User: An arginine sits on a strand in the middle of this site, with helices to one side and more strands to the other. The target is a PqqD family protein from Prevotellaceae, possibly one domain of it, and the binder is a 91-residue minibinder.

Target: MKIKDIFEEELIGTDKVMVSLDNNVLNGIVRANETASYIISCLKQDTTEDNIVFSICEKYNVDIELARKGVVKILSQLRELNLLEE

Starting binder: MSEEQKRVRKELLGEVEEGVSALPISKEFIEKLKKNHYKGALKLAKKVNKKRKSLSPEEREKADRNISLFYSLVFEASGGKDSDLIKILNN

Predicted complex (target, then binder):
Amino acid sequence: MKIKDIFEEELIGTDKVMVSLDNNVLNGIVRANETASYIISCLKQDTTEDNIVFSICEKYNVDIELARKGVVKILSQLRELNLLEE
Amino acid sequence: MSEEQKRVRKELLGEVEEGVSALPISKEFIEKLKKNHYKGALKLAKKVNKKRKSLSPEEREKADRNISLFYSLVFEASGGKDSDLIKILNN
């Protein structure tokens, strides 16, 4: 899975702000909190849910169940917005 | 536990607003831009403007509505008075 390459983006504070350059995929602007911003950075290259979960655990020193719950929720949000290539 | 770890833990627990959101952008986010993060928004505006210049006419047609929406949000955050944003838009 990988994030669609349709954005110009910047970290603004701890949030990522992403301007869609393709209104056929997404009409608007995306804001991602700090956790989602990190997950989106992992998705710049083709990866897996498991790899993202392990990366979250390593970076933030949180247990795997909490990390997986959060990753699954963020991936669901990205899918709902049509932002993932699988 | 670092402040970054505390914030991320709260986000993972679902104790804060949604992790990813698309339109409409919240009032809280706009207020953060006005107070603390306006320079970051200008940096993104410069990147967007530069990218738009490199787009073909067909690519611009797909992008310009979203780009215009973004510039409007940055203008709102400036109180409509930011000469730096006006310079970006005129180039």
């Amino acid at each position: 899975m990988k994030i669609k390459d349709i954005f110009e983006e910047e970290l603004i504070g701890t949030d990522k702000v992403m301007v869609s350059l393709d209104n056929n995929v997404l009409n608007g602007i995306v804001r991602a909190n700090e956790t989602a911003s990190y997950i989106i950075s992992c998705l710049k290259q083709d990866t897996t849910e498991d790899n993202i979960v392990f990366s979250i655990c390593e970076k933030y020193n949180v247990d795997i169940e909490l990390a997986r719950k959060g990753v699954v929720k963020i991936l669901s949000q990205l899918r709902e917005l049509n932002l993932l290539e699988e | 536990m670092s402040e970054e770890q505390k914030r991320v833990r709260k986000e993972l627990l679902g104790e804060v607003e949604e992790g990813v959101s698309a339109l409409p952008i919240s009032k809280e986010f706009i207020e953060k831009l006005k107070k603390n993060h306006y320079k970051g928004a200008l940096k993104l505006a410069k990147k967007v403007n530069k990218k738009r210049k490199s787009l073909s006419p067909e690519e611009r047609e797909k992008a310009d509505r979203n780009i215009s929406l973004f510039y409007s949000l940055v203008f709102e955050a400036s109180g409509g008075k930011d000469s730096d944003l006006i310079k970006i838009l005129n180039n």

Expert: Every structure and binding outcome here comes from computation, not measurement. Each candidate carries replacements in the binder and is compared with the parent, the best design so far.

User: Take Gln5 to Arg, Ser21 to Ala and His37 to Tyr. Gln5 touches target Tyr60, Ser21 pairs backbones with Arg31, and His37 meets Ile12 and Gly13. How should this candidate rank?

Expert: Below the parent, as predicted. Arg5 hydrogen-bonds to the backbone of target Tyr60 and Asn61, while the other two keep their contacts. Nothing there clearly explains the drop.

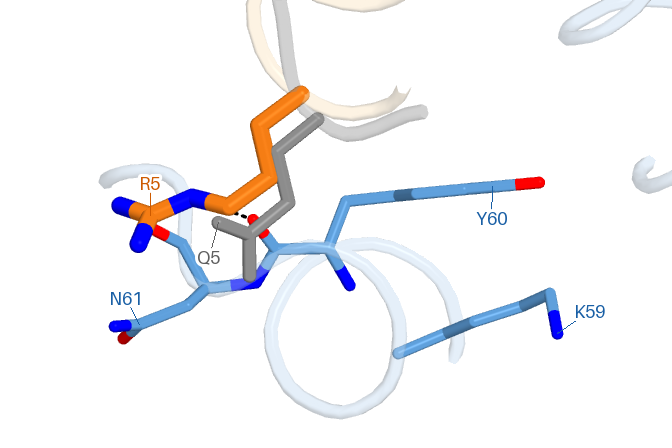
Gln5 to Arg near Lys59, Tyr60 and Asn61, with the old side chain gray, the new one orange and target residues blue. Dashes in these pictures mark polar contacts in a single prediction; the discussion ignores those that don't recur across predictions.

User: How would binding shift with Ile67 to Thr, Phe70 to Leu and Leu73 to Arg? Ile67 touches target Leu21, Phe70 covers Val19 and Ile29, and Leu73 grazes Ile29.

Expert: It is predicted to weaken. Thr67 only brushes Leu21, Leu70 reaches just Val19, and Arg73 finds no stable partner. Together they probably cover this hydrophobic patch less well.

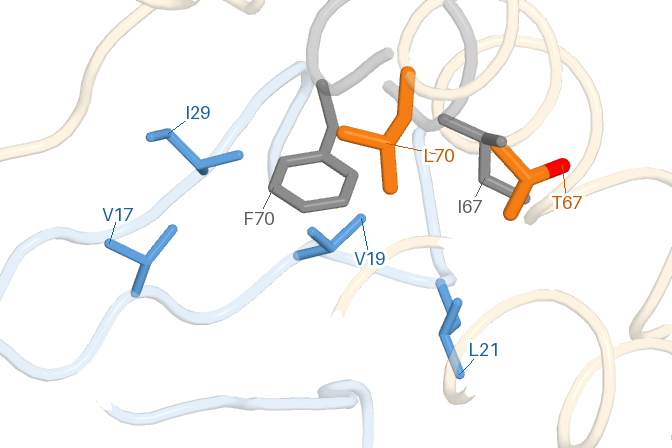
Phe70 to Leu and Ile67 to Thr, with target Val17, Val19, Leu21 and Ile29.

User: Ala41 grazes target Ile12, Lys43 forms a salt bridge with Glu10, and Leu44 lies across Glu8 to Glu10, Val17 and Val19. True or false: with Ala41 to Pro, Lys43 to Tyr and Leu44 to Arg, binding falls behind the parent's.

Expert: True, far behind in the prediction, and the pose shifts. Pro41 meets target Glu8, Tyr43 has no steady partner, and Arg44 hardly reaches Glu10. The lost bridge, lost hydrophobic cover and a helix-straining proline could all contribute.

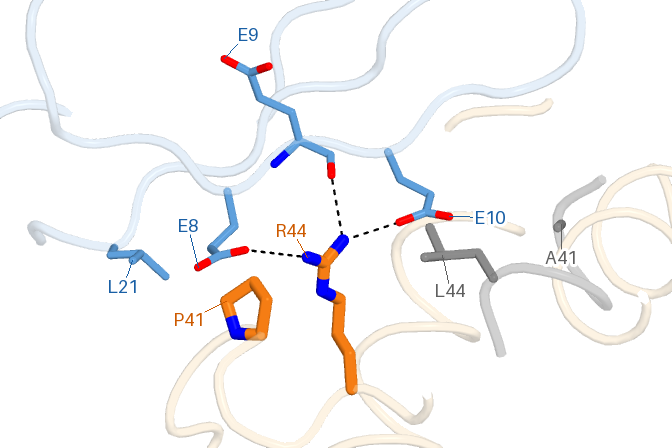
Leu44 to Arg and Ala41 to Pro, with target Glu8, Glu9, Glu10 and Leu21.

User: Determine whether binding rises after Arg9 to Pro, Ser21 to Thr and Phe70 to Tyr. Arg9 leans on target Leu66, Ser21 pairs with Arg31, and Phe70 covers Val19 and Ile29.

Expert: No, predicted binding falls sharply, with a shifted pose. Thr21 keeps the pairing, but Pro9 sits by target Tyr60 and Tyr70 loses steady contact. Proline may distort the first helix, and a hydroxyl may suit the hydrophobic patch poorly.

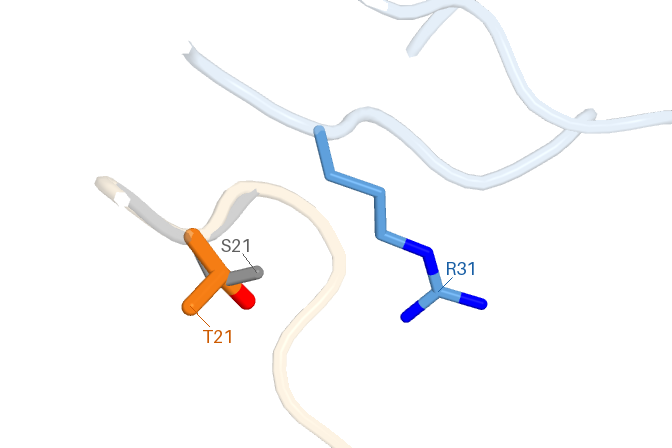
Ser21 to Thr beside target Arg31.

User: Is a candidate with Val20 to Gln, Ala22 to Leu and Phe70 to Met worse at binding? Val20 rests against target Ile74 and Leu78, Ala22 against Leu81, and Phe70 against Val19 and Ile29.

Expert: Yes, far worse by prediction, with no reliable placement of the binder. Disturbing several nonpolar contacts at once is a plausible cause, though no single replacement can be blamed.

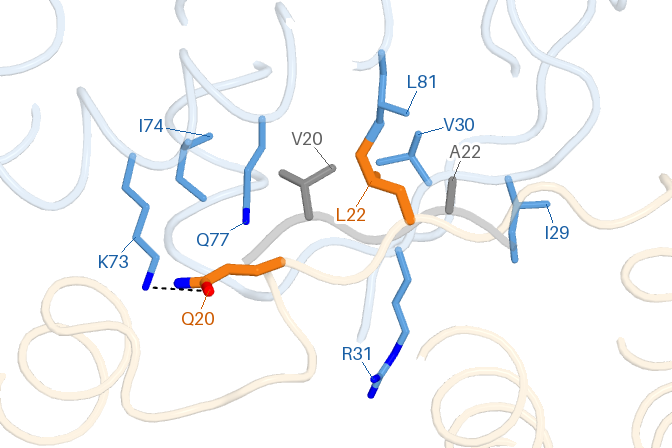
Val20 to Gln and Ala22 to Leu, with target Arg31, Ile74, Gln77 and Leu81.

User: How should Glu4 to Arg, Gly40 to Glu and Arg65 to Lys rank? Glu4 touches target Tyr60 and sits near the like-charged Glu34. Gly40 grazes Glu10 and Ile12, and Arg65 grazes Asn27.

Expert: Above the parent in predicted binding, so all three carry forward. Arg4 forms a salt bridge with target Glu34, despite Lys59 nearby. Glu40 lies against Ile12 and hydrogen-bonds to the Gly13 backbone, while Lys65 still just brushes Asn27. Turning repulsion into attraction probably helps, but the credit cannot be divided.

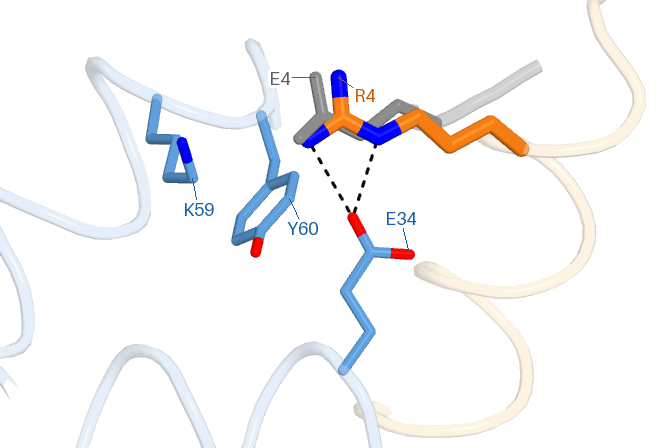
Glu4 to Arg among target Glu34, Lys59 and Tyr60.

User: How would binding shift with Leu13 to Ser alone? Leu13 touches target Leu66.

Expert: It would probably strengthen, and this becomes the parent. The backbone of Ser13 hydrogen-bonds to target Lys69, and binder Arg9 gains contacts with Val62 and the Asn61 backbone. A smaller side chain may let the helix settle more favorably.

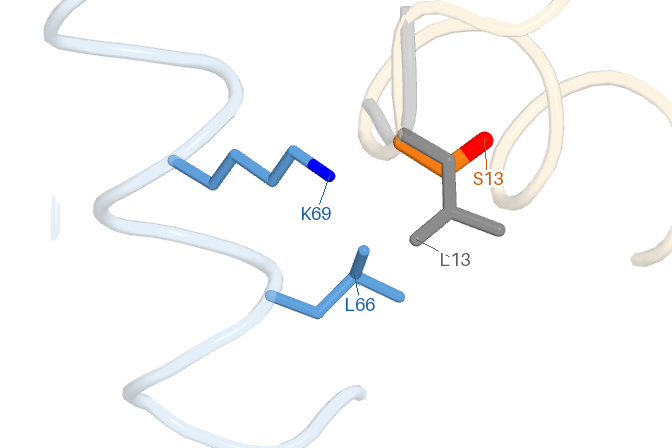
Leu13 to Ser near target Leu66 and Lys69.

User: Glu11 touches target Asn33 and hydrogen-bonds to the Thr35 side chain and the backbone of Glu34 and Thr35. True or false: with Glu11 to Ile, the binder no longer binds as well.

Expert: True, it is predicted to bind far less well. Ile11 still touches Asn33 and Thr35, but the hydrogen bonds vanish. A carboxylate probably suits the exposed backbone amides at the start of that target helix, which isoleucine cannot satisfy.

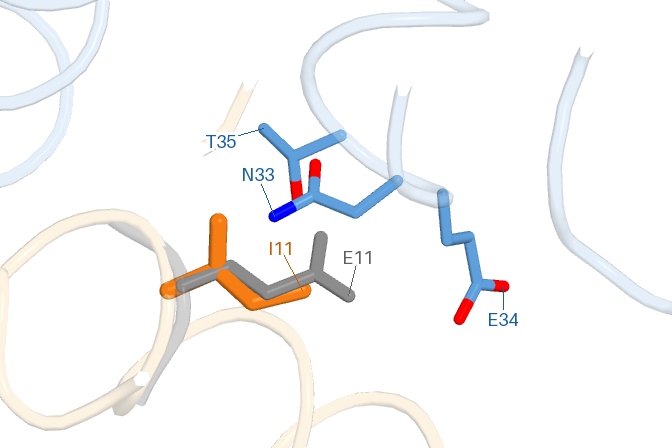
Glu11 to Ile beside target Asn33, Glu34 and Thr35.

User: Determine whether binding rises after Leu12 to Met. Leu12 nestles among target Thr35, Ile56, Val62, Leu66 and Gly70.

Expert: No, predicted binding stays flat, and the parent stands. Met12 keeps those neighbors and adds Ala67, while binder Arg9 loses Asn61 and Val62. The pocket seems to accept either hydrophobic side chain.

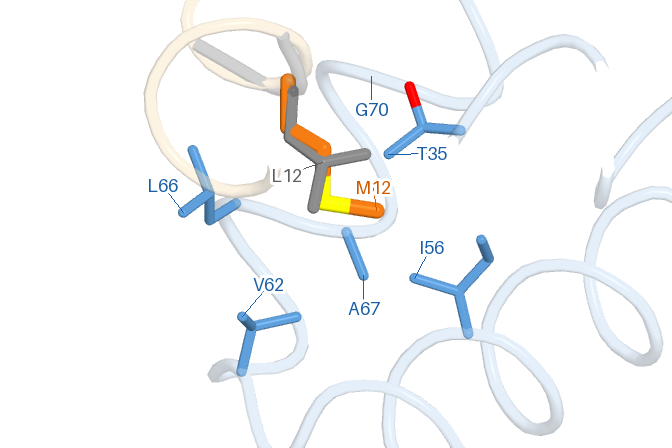
Leu12 to Met among target Thr35, Ile56, Val62, Leu66, Ala67 and Gly70.

User: Is Ser21 to Gln worse at binding? In this parent, Ser21 pairs backbones with target Arg31 and also hydrogen-bonds to its side chain.

Expert: Yes, it is predicted to be worse. Gln21 keeps both interactions, so its own contacts offer no explanation. Binder Pro24 loses Arg31 and Leu23 loses Val17, which may reflect a small local rearrangement.

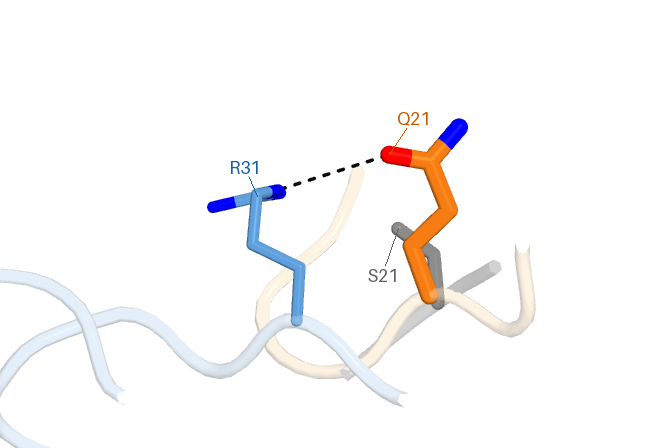
Ser21 to Gln beside target Arg31.

User: How should Leu23 to Ile rank? Leu23 touches target Val17, Ile29 and Arg31, and pairs backbones with Ile29.

Expert: Below the parent in the prediction. Ile23 keeps the pairing but trades Val17 for Val30, and binder Ser21 and Pro24 lose contacts with Arg31. Branching close to the backbone may fit less well here.

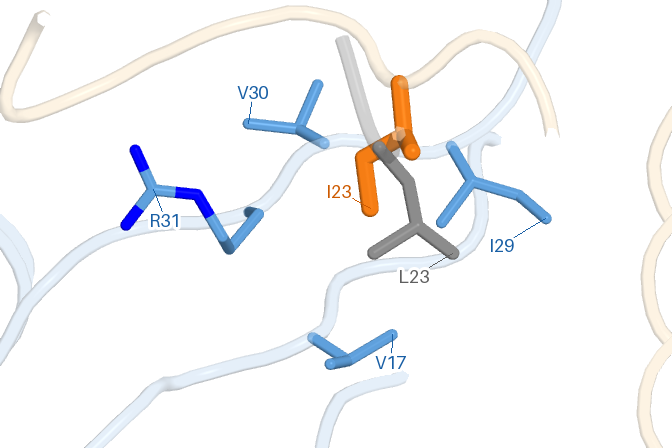
Leu23 to Ile with target Val17, Ile29, Val30 and Arg31.

User: How would binding shift with Ile67 to Ala? Ile67 rests on target Leu21.

Expert: It would likely weaken. Ala67 makes no lasting contact, presumably being too short to reach Leu21. That fits the earlier candidate carrying threonine here.

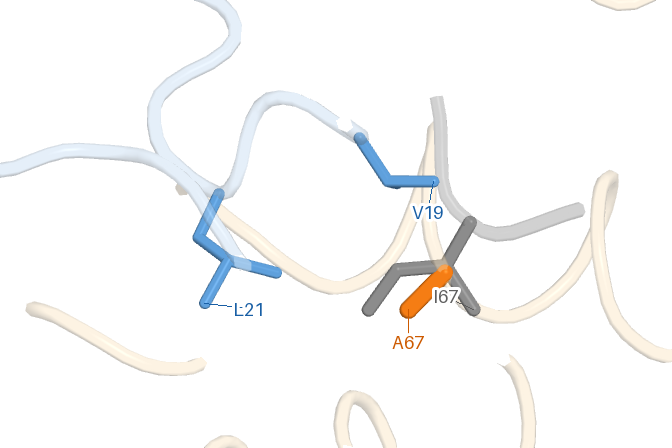
Ile67 to Ala near target Val19 and Leu21.

User: Val20 touches target Ile74 and Leu78, and its backbone hydrogen-bonds to Gln77. True or false: with Val20 to Pro, binding falls short of the parent's.

Expert: True, the modelled binding is weaker. Pro20 touches all three, but the hydrogen bond is gone. Proline has no amide hydrogen to donate, which may be the cost.

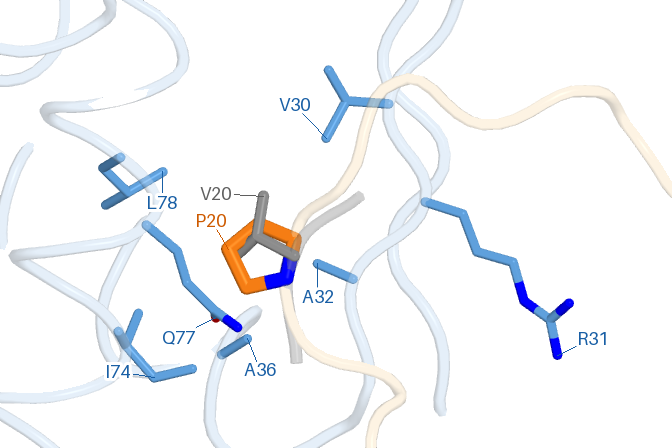
Val20 to Pro with target Arg31, Ile74, Gln77 and Leu78.

User: Determine whether binding rises after Glu17 to Gly, Glu18 to Ala and Leu23 to Ile. Glu17 has no steady partner, the Glu18 backbone bonds to target Arg31, and Leu23 touches Val17, Ile29 and Arg31.

Expert: No, it is predicted to fall. Gly17 stays free, Ala18 keeps the backbone bond, and Ile23 again trades Val17 for Val30. Since Ile23 alone also ranks lower, it could account for this.

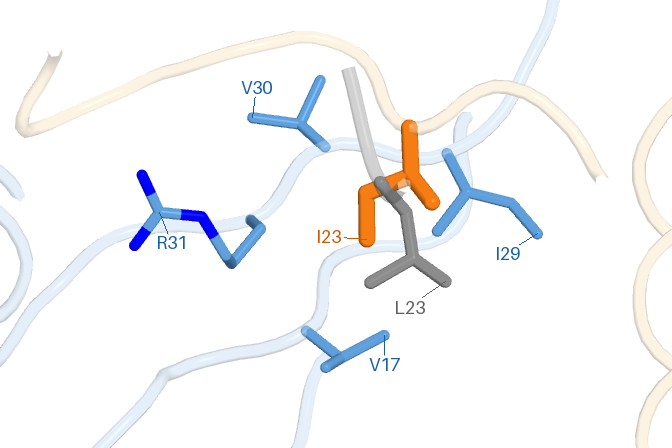
Leu23 to Ile with target Val17, Ile29, Val30 and Arg31.

User: Is a candidate with Ser21 to Glu, Lys32 to Glu and Leu55 to Met worse at binding? Of these, only Ser21 has a steady partner, target Arg31.

Expert: Yes, worse as computed, although Glu32 gains a salt bridge with Arg31 and Met55 reaches target Leu21. Glu21 keeps only the backbone pairing, and binder Leu23, Pro24 and Glu40 lose contacts. Those losses may outweigh the gains.

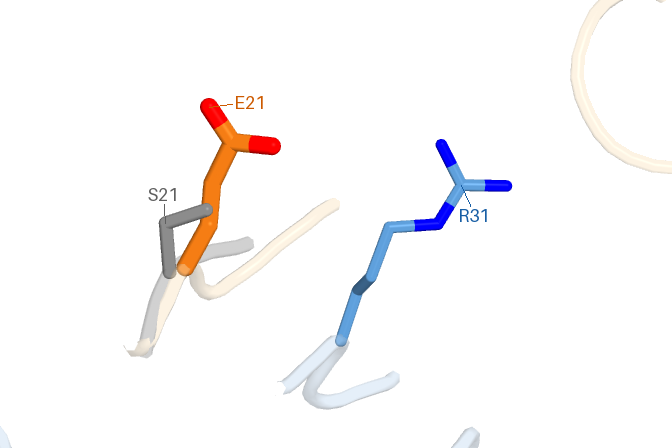
Ser21 to Glu beside target Arg31.

User: How should Leu12 to Gln, Ser21 to Gln and Leu23 to Lys rank? Leu12 fills the pocket by target Ile56 and Val62, Ser21 bonds to Arg31, and Leu23 touches Val17, Ile29 and Arg31.

Expert: Below the parent, by prediction. Gln12 hydrogen-bonds to target Thr35 and the Ala67 backbone but leaves Ile56 and Val62. Gln21 retains only its backbone pairing, and Lys23 scarcely reaches Ile29. Lost hydrophobic contact probably matters, though Gln21 alone also ranks lower.

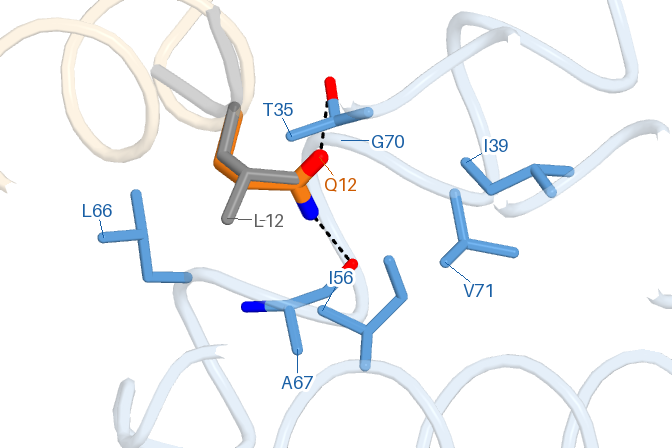
Leu12 to Gln with target Thr35, Ile56, Leu66, Ala67 and Gly70.

User: How would binding shift with Arg9 to Tyr, Leu12 to Ser and Phe70 to Asp? Arg9 contacts target Asn61, Val62 and Leu66, Leu12 fills the adjoining pocket, and Phe70 covers Val19 and Ile29.

Expert: It would likely weaken greatly, and no dependable pose emerges. Putting small polar or charged side chains at two hydrophobic anchors is a plausible reason, though the replacements are not separated.

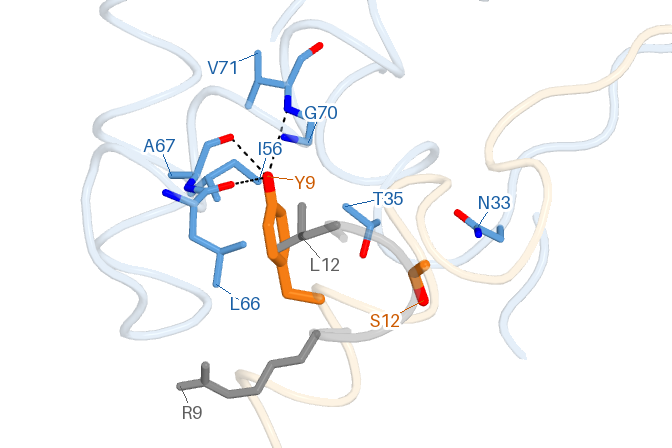
Arg9 to Tyr and Leu12 to Ser, with target Thr35, Ile56, Leu66 and Gly70.

User: Which design is best overall, and what does this target want?

Expert: The best carries Glu4 to Arg, Leu13 to Ser, Gly40 to Glu and Arg65 to Lys. It is predicted to bind far better than the start, with a confidently modelled interface.

Final binder: MSERQKRVRKELSGEVEEGVSALPISKEFIEKLKKNHYKEALKLAKKVNKKRKSLSPEEREKADKNISLFYSLVFEASGGKDSDLIKILNN

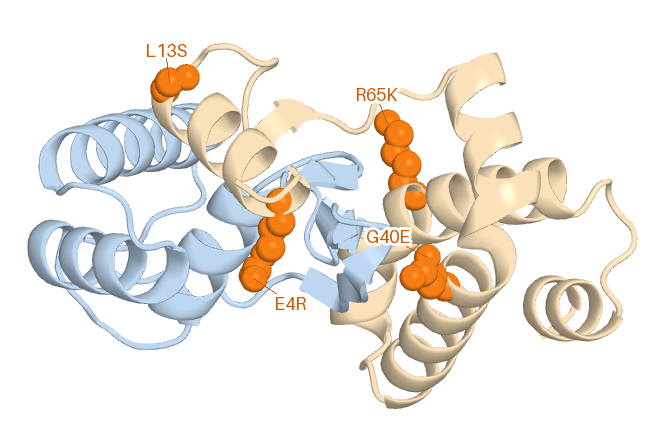
The whole final complex, with the target pale blue, the binder pale orange and the side chains that differ from the start as orange spheres.

On the target's helical side, the predictions favor binder Glu11 hydrogen-bonding to Glu34 and Thr35, leucine or methionine at position 12 in the pocket by Ile56 and Val62, and serine over leucine at 13. Arg4 facing target Glu34 and Glu40 near Gly13 are favored as part of a group.

In the middle, they favor a binder strand paired with target Arg31, with Val20 offering both a nonpolar side chain and a backbone amide, serine at 21 and leucine at 23.

Across the target's strands, they favor binder Ile67 on Leu21. Grouped replacements also point to keeping Phe70 over Val19 and Ile29, Leu44 by Val17, and Lys43 opposite Glu10.

They disfavor stripping the hydrogen bonds from position 11, proline in the binding strand or contacting helices, and short or polar side chains at the hydrophobic anchors. An extra salt bridge or hydrogen bond does not by itself ensure better predicted binding.